Researcher: D45 is what catches my eye here: an acidic residue with greasy neighbours, I44 and I48, on either side of it. The target is a YaaL family protein from an uncultured Eubacterium species, and the binder is a nanobody. Both chains are numbered sequentially from their first residue, not by an antibody scheme.
Target sequence: MSNFFFHPKSQTMAQLLVDAIDHTKLEIDTAYRNFEHALEPDLIDCYIYQLQSAQMRYQFLLNCAKKDANTHIKR
Starting nanobody: QVQLQESGGGLVQPGGSLRLSCAASGSISSFFFLGWYRQAPGKQRELVAAIIIGGRTLYADSVKGRFTISRDNAKNTVYLQMNSLKPEDTAVYYCTAYSLSSNTRYWGQGTQVTVSS

Folding the sequences together gives this model.
């Protein structure tokens, strides 16, 4: 098999974790902005839950990255 | 791990004032959200006032102009100044905080405010 035509970096576990971490950071930033711009008191709880969910997912993904033997090659 | 303790509730006549205090067992300078909610018997709990990131405050329409939320980071205390109180303000008032760094929301046990003639 030629590695030149197909490089699975975007499909490797390490790259999938990096992409998921980056997307979760954007999700946190979005939830942060929704909270900052909140005008409706009834939506505040929704935005707090949104922040909490994204933060929990971010921490999970960081823990997955720590278990990955290749976490240090991303320097 | 942070405990919130409300005080300052009580019985007051319409038009009167009360100041609620919420003492935290730890630093509040790191809290992303600090707020007061209230719940009257048979009603849903509702946000009354909040301090959110950047120091911006948010109030329920029913209390705007009458209530003021503030904080004293040195004393780890959040306040709710309640002026021009009305019978419809009668409720249990809860202090709440959200820490972004620990991703944890804390609640106090509540303090009763009763406004009656």
């Amino acid at each position: 098999m030629s590695n030149f035509f197909f490089h699975p970096k975007s499909q490797t576990m390490a790259q999938l974790l990096v992409d998921a971490i980056d997307h979760t950071k954007l999700e946190i930033d979005t939830a942060y902005r929704n909270f900052e711009h909140a005008l409706e008191p009834d939506l505040i709880d929704c935005y707090i839950y949104q922040l909490q969910s994204a933060q929990m997912r971010y921490q999970f993904l960081l823990n997955c990255a720590k278990k990955d033997a290749n976490t240090h090659i991303k320097r | 791990q942070v405990q919130l303790q409300e005080s300052g509730g009580g019985l007051v006549q319409p038009g009167g004032s009360l100041r609620l205090s919420c003492a935290a067992s730890g630093s509040i300078s790191s809290f992303f959200f600090l707020g007061w909610y209230r719940q009257a018997p048979g009603k849903q709990r509702e946000l009354v006032a909040a301090i959110i990131i950047g120091g911006r405050t948010l109030y329920a329409d029913s209390v705007k102009g009458r209530f003021t939320i503030s904080r004293d980071n040195a004393k780890n205390t959040v306040y709710l100044q309640m002026n021009s109180l009305k019978p419809e303000d009668t409720a249990v008032y809860y202090c709440t905080a959200y820490s972004l760094s620990s991703n944890t929301r804390y609640w106090g046990q509540g303090t009763q405010v009763t406004v009656s003639s």
How does the binder meet D45, and what else does it touch?

Modeller: In the model, R105 in CDR3 forms a salt bridge with target D45, and framework Y37 hydrogen-bonds to it. Around that pair the contact is mostly greasy. Binder F32 and F33 (CDR1) cover target Y32, F35, I44, I48 and L51, while L58 (CDR2) sits on I44. R56 (CDR2) uses its side chain to hydrogen-bond the backbone of E36 and A38. In CDR3, Y98 lies over I48, L51 and Q52, and L100 and N103 reach Q55. Keep in mind that both the structures and the verdicts on binding come from computation; nothing here has been measured.

Researcher: Start with R105K. Would ordering it give me a better predicted binder than the parent?

Modeller: No, a worse one by prediction, so the parent stands. R105 pairs with target D45 and also rests on I48; the model finds no dependable placement for K105. Lysine is positive too, so charge alone is probably not enough at this spot.

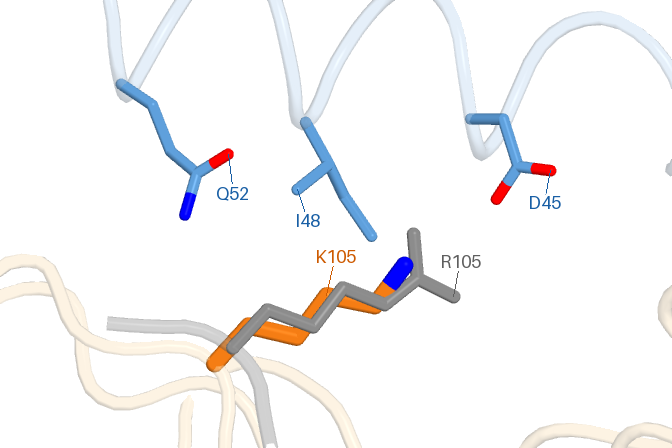
R105K in close-up, with the old side chain in gray, the new one in orange and target residues D45, I48 and Q52 in blue. Here and below, any dashes link polar atoms that lie close in one sampled model; the description keeps to bonds found in a majority of the models.

Researcher: If we make Y98Q, do we lose predicted affinity?

Modeller: Yes, predicted affinity falls, and the parent is unchanged. Y98 in CDR3 covers target I48, L51 and Q52, whereas Q98 has no trustworthy position in the model. Glutamine is polar and lacks a ring, which likely suits the greasy I48 and L51 poorly.

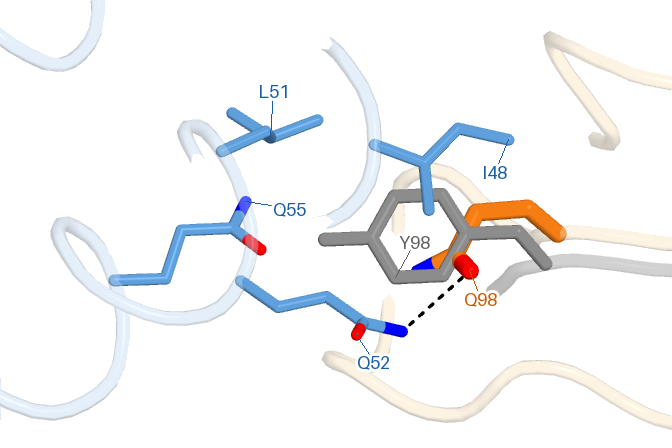
Y98Q beside target residues I48, L51, Q52 and Q55.

Researcher: I'm deciding whether to order F33Y+R105H. Is it predicted to bind better or worse than the parent?

Modeller: Worse; predicted binding drops, and neither substitution is kept. F33 sits in CDR1 against target F35, I44 and I48, and R105 holds D45. Neither Y33 nor H105 is placed reliably. Histidine is a weaker base than arginine, so the pairing with D45 may suffer, but the two effects can't be separated.

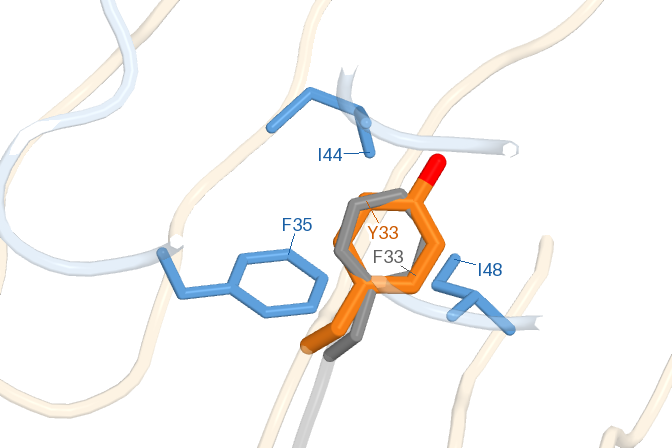
F33Y beside target residues F35, I44 and I48.

Researcher: How does L58F+Y59R alter the predicted recognition of the target?

Modeller: Recognition worsens in the prediction, so we keep the parent. Both positions are in CDR2: L58 rests on target I44, and Y59 only grazes P41. The model can't settle either replacement, so the contacts don't show which one hurts, or why.

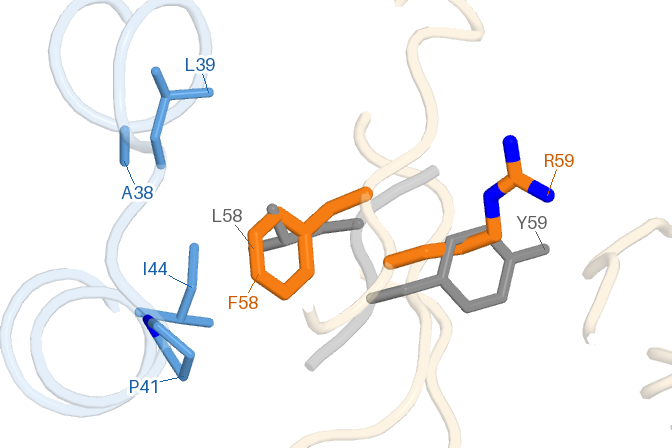
L58F and Y59R beside target residues A38, L39, P41 and I44.

Researcher: F33V+R56K: predicted gain, loss or no change?

Modeller: No real change is predicted, so the parent stays. V33 still touches target F35 and I48 but gives up I44. K56 keeps the side-chain hydrogen bonds to the backbone of E36 and A38, and L58 picks up A38. Valine is smaller but still greasy, which may be why so little is lost.

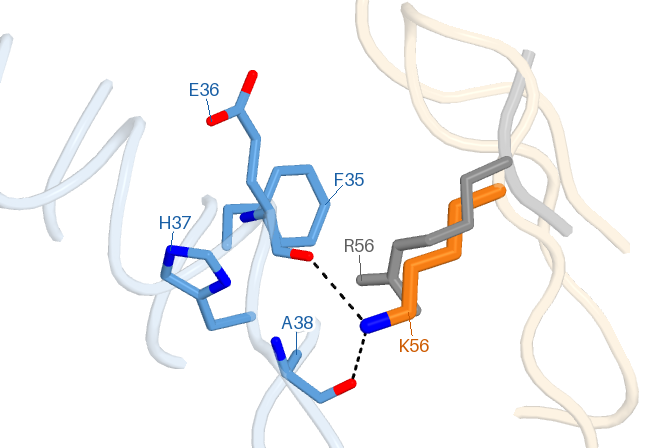
R56K beside target residues F35, E36, H37 and A38.

Researcher: Is F33W+L100Q an upgrade over the parent for predicted binding?

Modeller: No, it's a predicted downgrade, and the parent holds. F33 covers target F35, I44 and I48. L100, in CDR3, packs against Q55 and hydrogen-bonds to it through its own backbone. Neither new side chain gets a firm position. Tryptophan may be too bulky and glutamine too polar, but this pair can't say which matters.

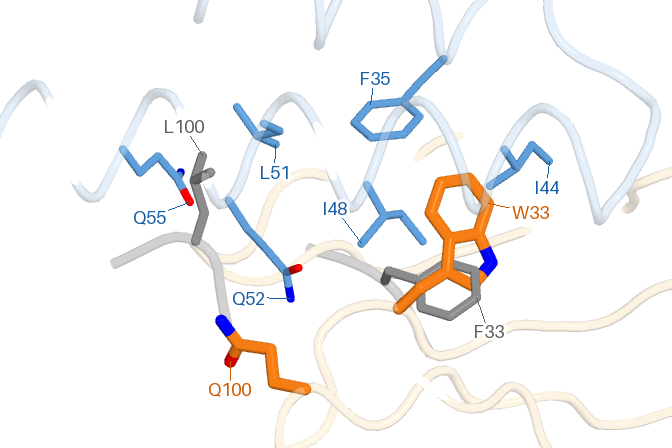
F33W and L100Q beside target residues F35, I44, I48, L51, Q52 and Q55.

Researcher: Would ordering G54R give me a better predicted binder?

Modeller: Yes, a better one by prediction, and G54R is carried into the parent. G54, in CDR2, makes no steady contact with the target. R54 comes only lightly against E36, but opposite charges attract, which plausibly helps.

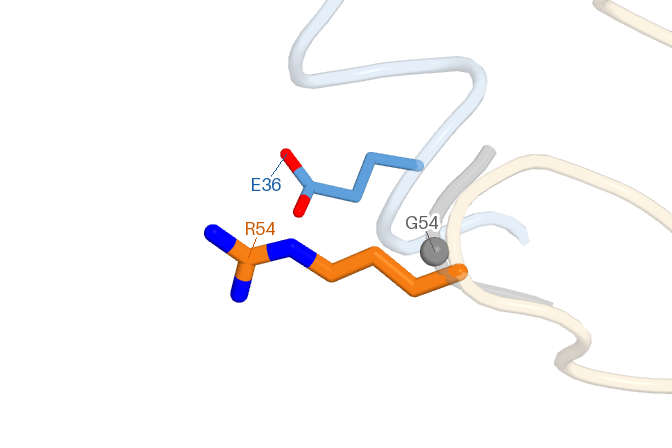
G54R beside target residue E36.

Researcher: If we now make Y98F+L100F, do we lose predicted affinity?

Modeller: No, the prediction is that we gain it, and both substitutions join the parent. F98 keeps target I48, L51 and Q52 but drops the tyrosine's hydrogen bond to Q55. F100 holds Y32, L51 and Q55 and adds I28, while I53 loses Y32. The larger greasy ring at 100 may account for the gain, though the pair was not split.

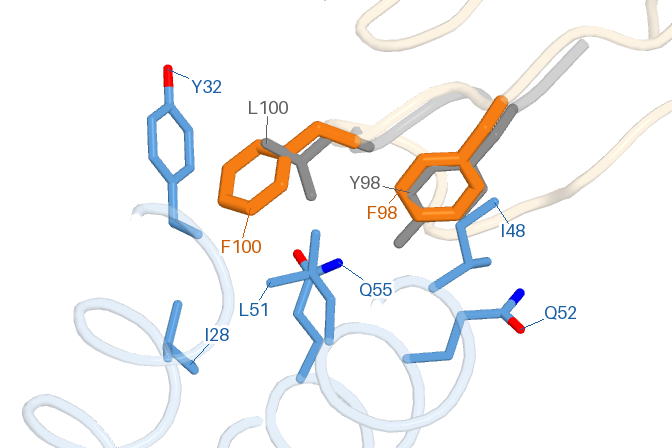
Y98F and L100F beside target residues I28, Y32, I48, L51, Q52 and Q55.

Researcher: I'm deciding whether to order L58F+F98I. Better or worse than the parent, by prediction?

Modeller: Much worse; predicted binding drops sharply, and the parent is untouched. L58 now rests on target L39, P41 and I44, and F98 on I48, L51 and Q52. Both replacements lack a reliable placement. Isoleucine is greasy but has no ring, so position 98 may need an aromatic; L58F could equally be to blame.

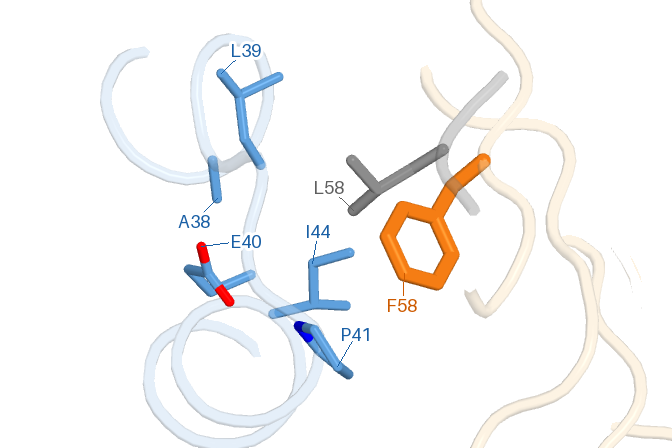
L58F beside target residues A38, L39, E40, P41 and I44.

Researcher: How does F33T+N103S alter the predicted recognition?

Modeller: Recognition worsens badly in the prediction, and the parent remains. T33 keeps target F35 but loses I44 and I48. S103 keeps its backbone hydrogen bond to Q52 and its contacts with Q55, but gives up the side-chain bond to Q52's backbone. New contacts from I53, L58 and F100 don't make up for it. Both new side chains are smaller, and probably reach less of the target.

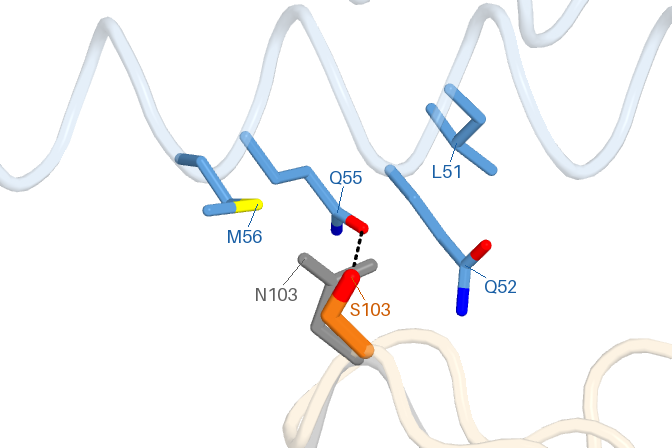
N103S beside target residues L51, Q52, Q55 and M56.

Researcher: I52R+L58G: predicted gain, loss or no change?

Modeller: A predicted loss, so neither goes forward. I52, in CDR2, packs against target F35. R52 keeps that, adds I44, and hydrogen-bonds the backbone of F35 and A38. G58, though, does little more than graze L39, where L58 covered L39, P41 and I44. R56 also loses its bond to A38's backbone. Glycine has no side chain to cover that greasy patch, a likely part of the cost.

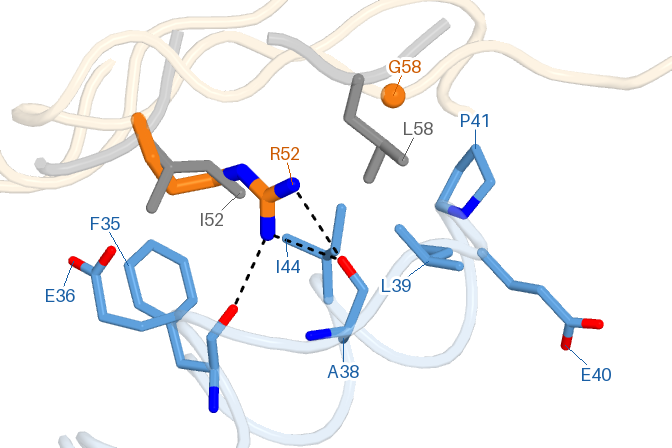
I52R and L58G beside target residues F35, E36, A38, L39, E40, P41 and I44.

Researcher: Is I52L+R56K an upgrade in predicted binding?

Modeller: No, a predicted downgrade; the parent keeps I52 and R56. L52 holds target F35 and adds E36. K56 still bonds A38's backbone but loses E36's, along with the packing on H37. Lysine has fewer hydrogen-bonding groups than arginine, so its grip may be less secure, although it kept both bonds alongside F33V.

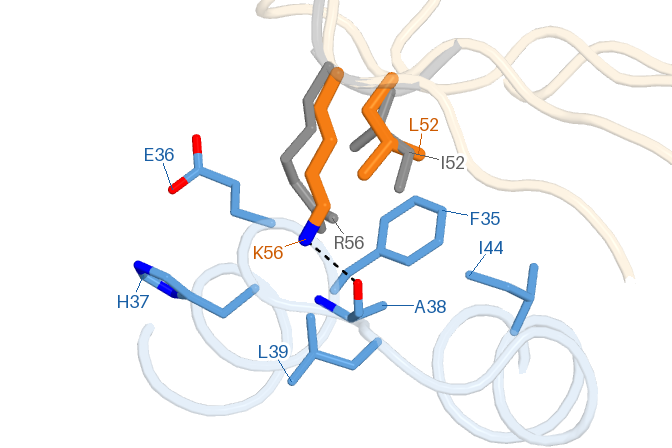
I52L and R56K beside target residues F35, E36, H37, A38, L39 and I44.

Researcher: Would ordering I53W+F100G give me a better predicted binder?

Modeller: No, a far worse one by prediction, and the parent stays put. I53, in CDR2, touches target E36, and F100 spans I28, Y32, L51 and Q55. Neither W53 nor G100 is confidently placed. Removing the whole ring at 100 probably costs greasy contact, but W53's share is unknown.

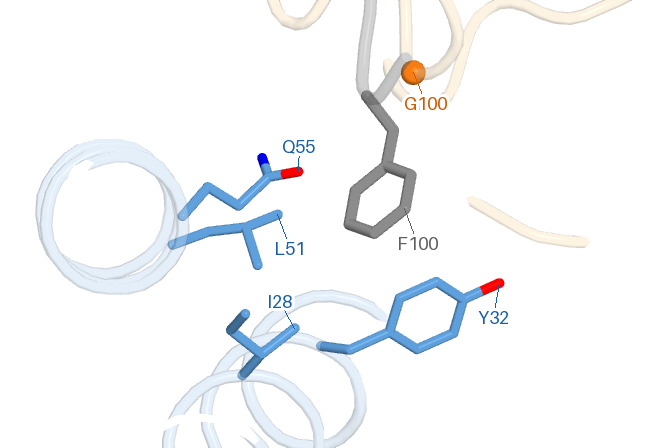
F100G, laid onto the earlier design's pose, beside target residues I28, Y32, L51 and Q55.

Researcher: If we make F32L+F33L, do we lose predicted affinity?

Modeller: No, predicted affinity rises, and both leucines enter the parent. The contacts don't explain it. L32 keeps target Y32 and F35 but loses L51; L33 keeps F35 but loses I44 and I48; and L58 lets go of P41. All we can say is that these two greasy, non-aromatic side chains are favored together.

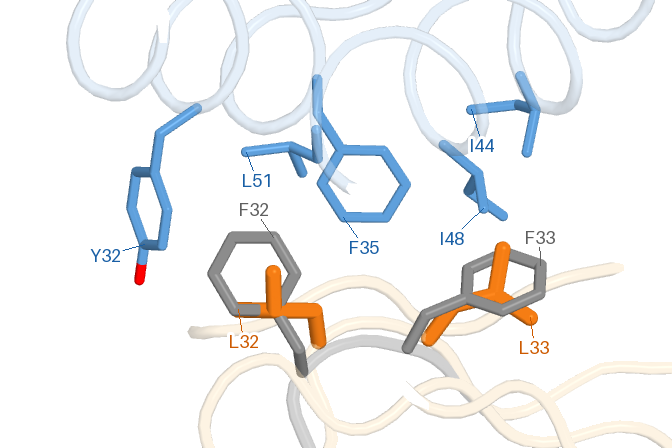
F32L and F33L beside target residues Y32, F35, I44, I48 and L51.

Researcher: I'm deciding whether to order L32Y+Y59K. Better or worse, by prediction?

Modeller: Worse; predicted binding drops, and the parent keeps L32 and Y59. The binder's new Y32 still packs against target Y32 and F35, and K59 grazes P41 just as Y59 did. The one listed loss is F100's contact with target Y32, which is thin evidence for a cause.

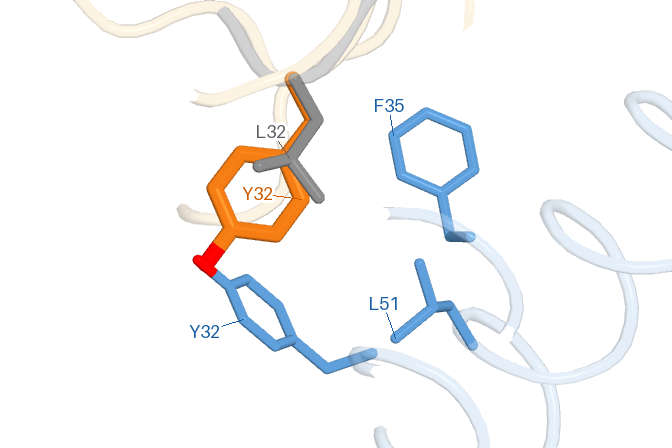
L32Y beside target residues Y32, F35 and L51.

Researcher: How does L33A+L58F alter the predicted recognition?

Modeller: Recognition worsens by a wide margin in the prediction, so the parent stands. A33 still touches target F35. F58 keeps A38, L39 and I44 and even adds P41, while framework L47 loses I44. Alanine is small and may leave space unfilled, but the contacts account for little of so large a drop.

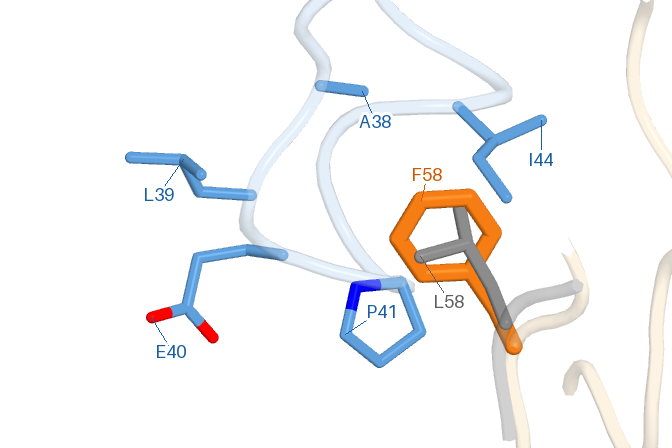
L58F beside target residues A38, L39, E40, P41 and I44.

Researcher: R56I on its own: predicted gain, loss or no change?

Modeller: A large predicted loss, and R56 stays. R56 hydrogen-bonds the backbone of target E36 and A38 and packs on H37; I56 merely brushes E36. Isoleucine's side chain cannot hydrogen-bond, which is the likely reason.

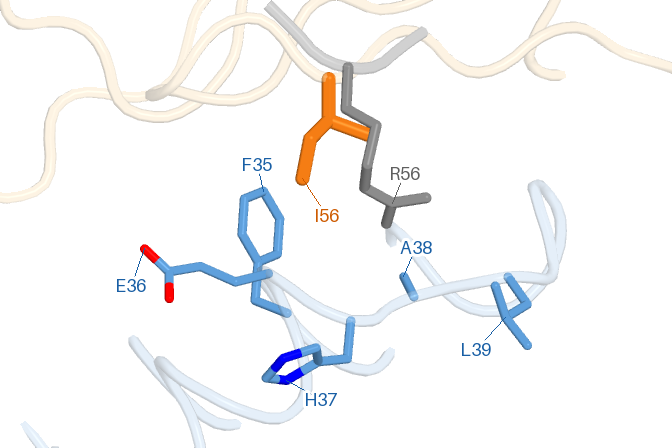
R56I beside target residues F35, E36, H37, A38 and L39.

Researcher: Is L32I+L58I an upgrade for predicted binding?

Modeller: Yes, a predicted upgrade, and both isoleucines are carried forward. I32 keeps target Y32 and F35. I58 keeps A38 and I44, trading L39 for P41. L33 regains I44 and I48, while R105 no longer packs on I48. Isoleucine is as greasy as leucine but shaped differently, so a better fit at one or both positions is plausible.

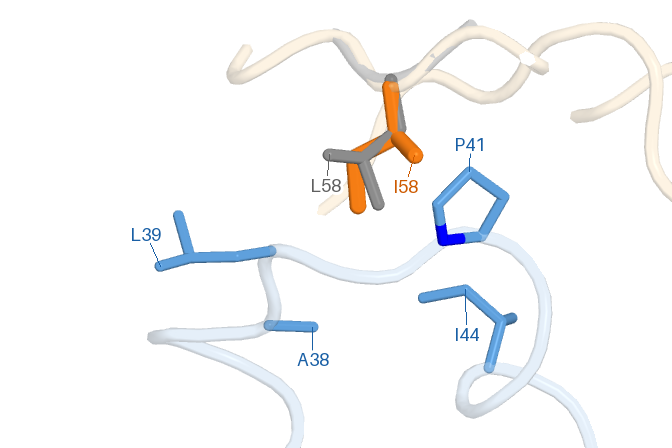
L58I beside target residues A38, L39, P41 and I44.

Researcher: Which design is the overall best, then?

Modeller: That one. It carries F32I, F33L, G54R, L58I, Y98F and L100F relative to the start, and is predicted to bind far better. R54 now forms a modelled salt bridge with target E36, and R105 keeps its own with D45.
Final nanobody: QVQLQESGGGLVQPGGSLRLSCAASGSISSFILLGWYRQAPGKQRELVAAIIIRGRTIYADSVKGRFTISRDNAKNTVYLQMNSLKPEDTAVYYCTAFSFSSNTRYWGQGTQVTVSS

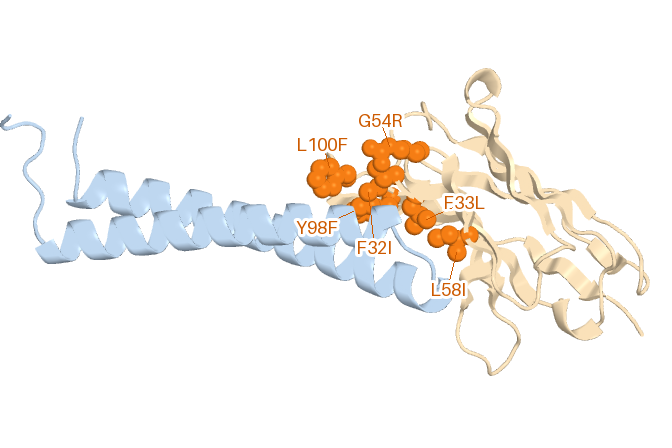
The whole final complex, with the target in pale blue, the binder in pale orange and the side chains that differ from the start as orange spheres.

Researcher: So what does this target want from a binder?

Modeller: The predictions favor a greasy centre held in place by a few polar anchors. Position 105 should be arginine, facing D45; lysine alone was worse. Position 56 wants a side chain that can hydrogen-bond the backbone of E36 and A38. Arginine is the safe choice, lysine gave mixed results, and isoleucine alone was heavily penalised. Arginine at 54, near E36, helped by itself.

For the greasy positions, 98 favors an aromatic: glutamine alone was worse, and isoleucine failed in company. Phenylalanine at 100 is favored over leucine, though it arrived with Y98F; glutamine and glycine appeared only in losing pairs. At 33, leucine did best and valine was tolerated, while threonine, alanine, tyrosine and tryptophan all came in losing pairs. Isoleucine or leucine looks preferable to an aromatic at 32, again from paired substitutions. At 58, keep isoleucine or leucine: phenylalanine lost three times and glycine once, never tested alone.

Keep N103 for Q52 and Q55, and I52 and I53 beside F35 and E36, with the caution that their replacements were only tried in pairs. Y37 and L47 make steady contacts but were never varied. Above all, avoid putting polar or very small side chains against the greasy surface, or removing the hydrogen-bonding group at 56.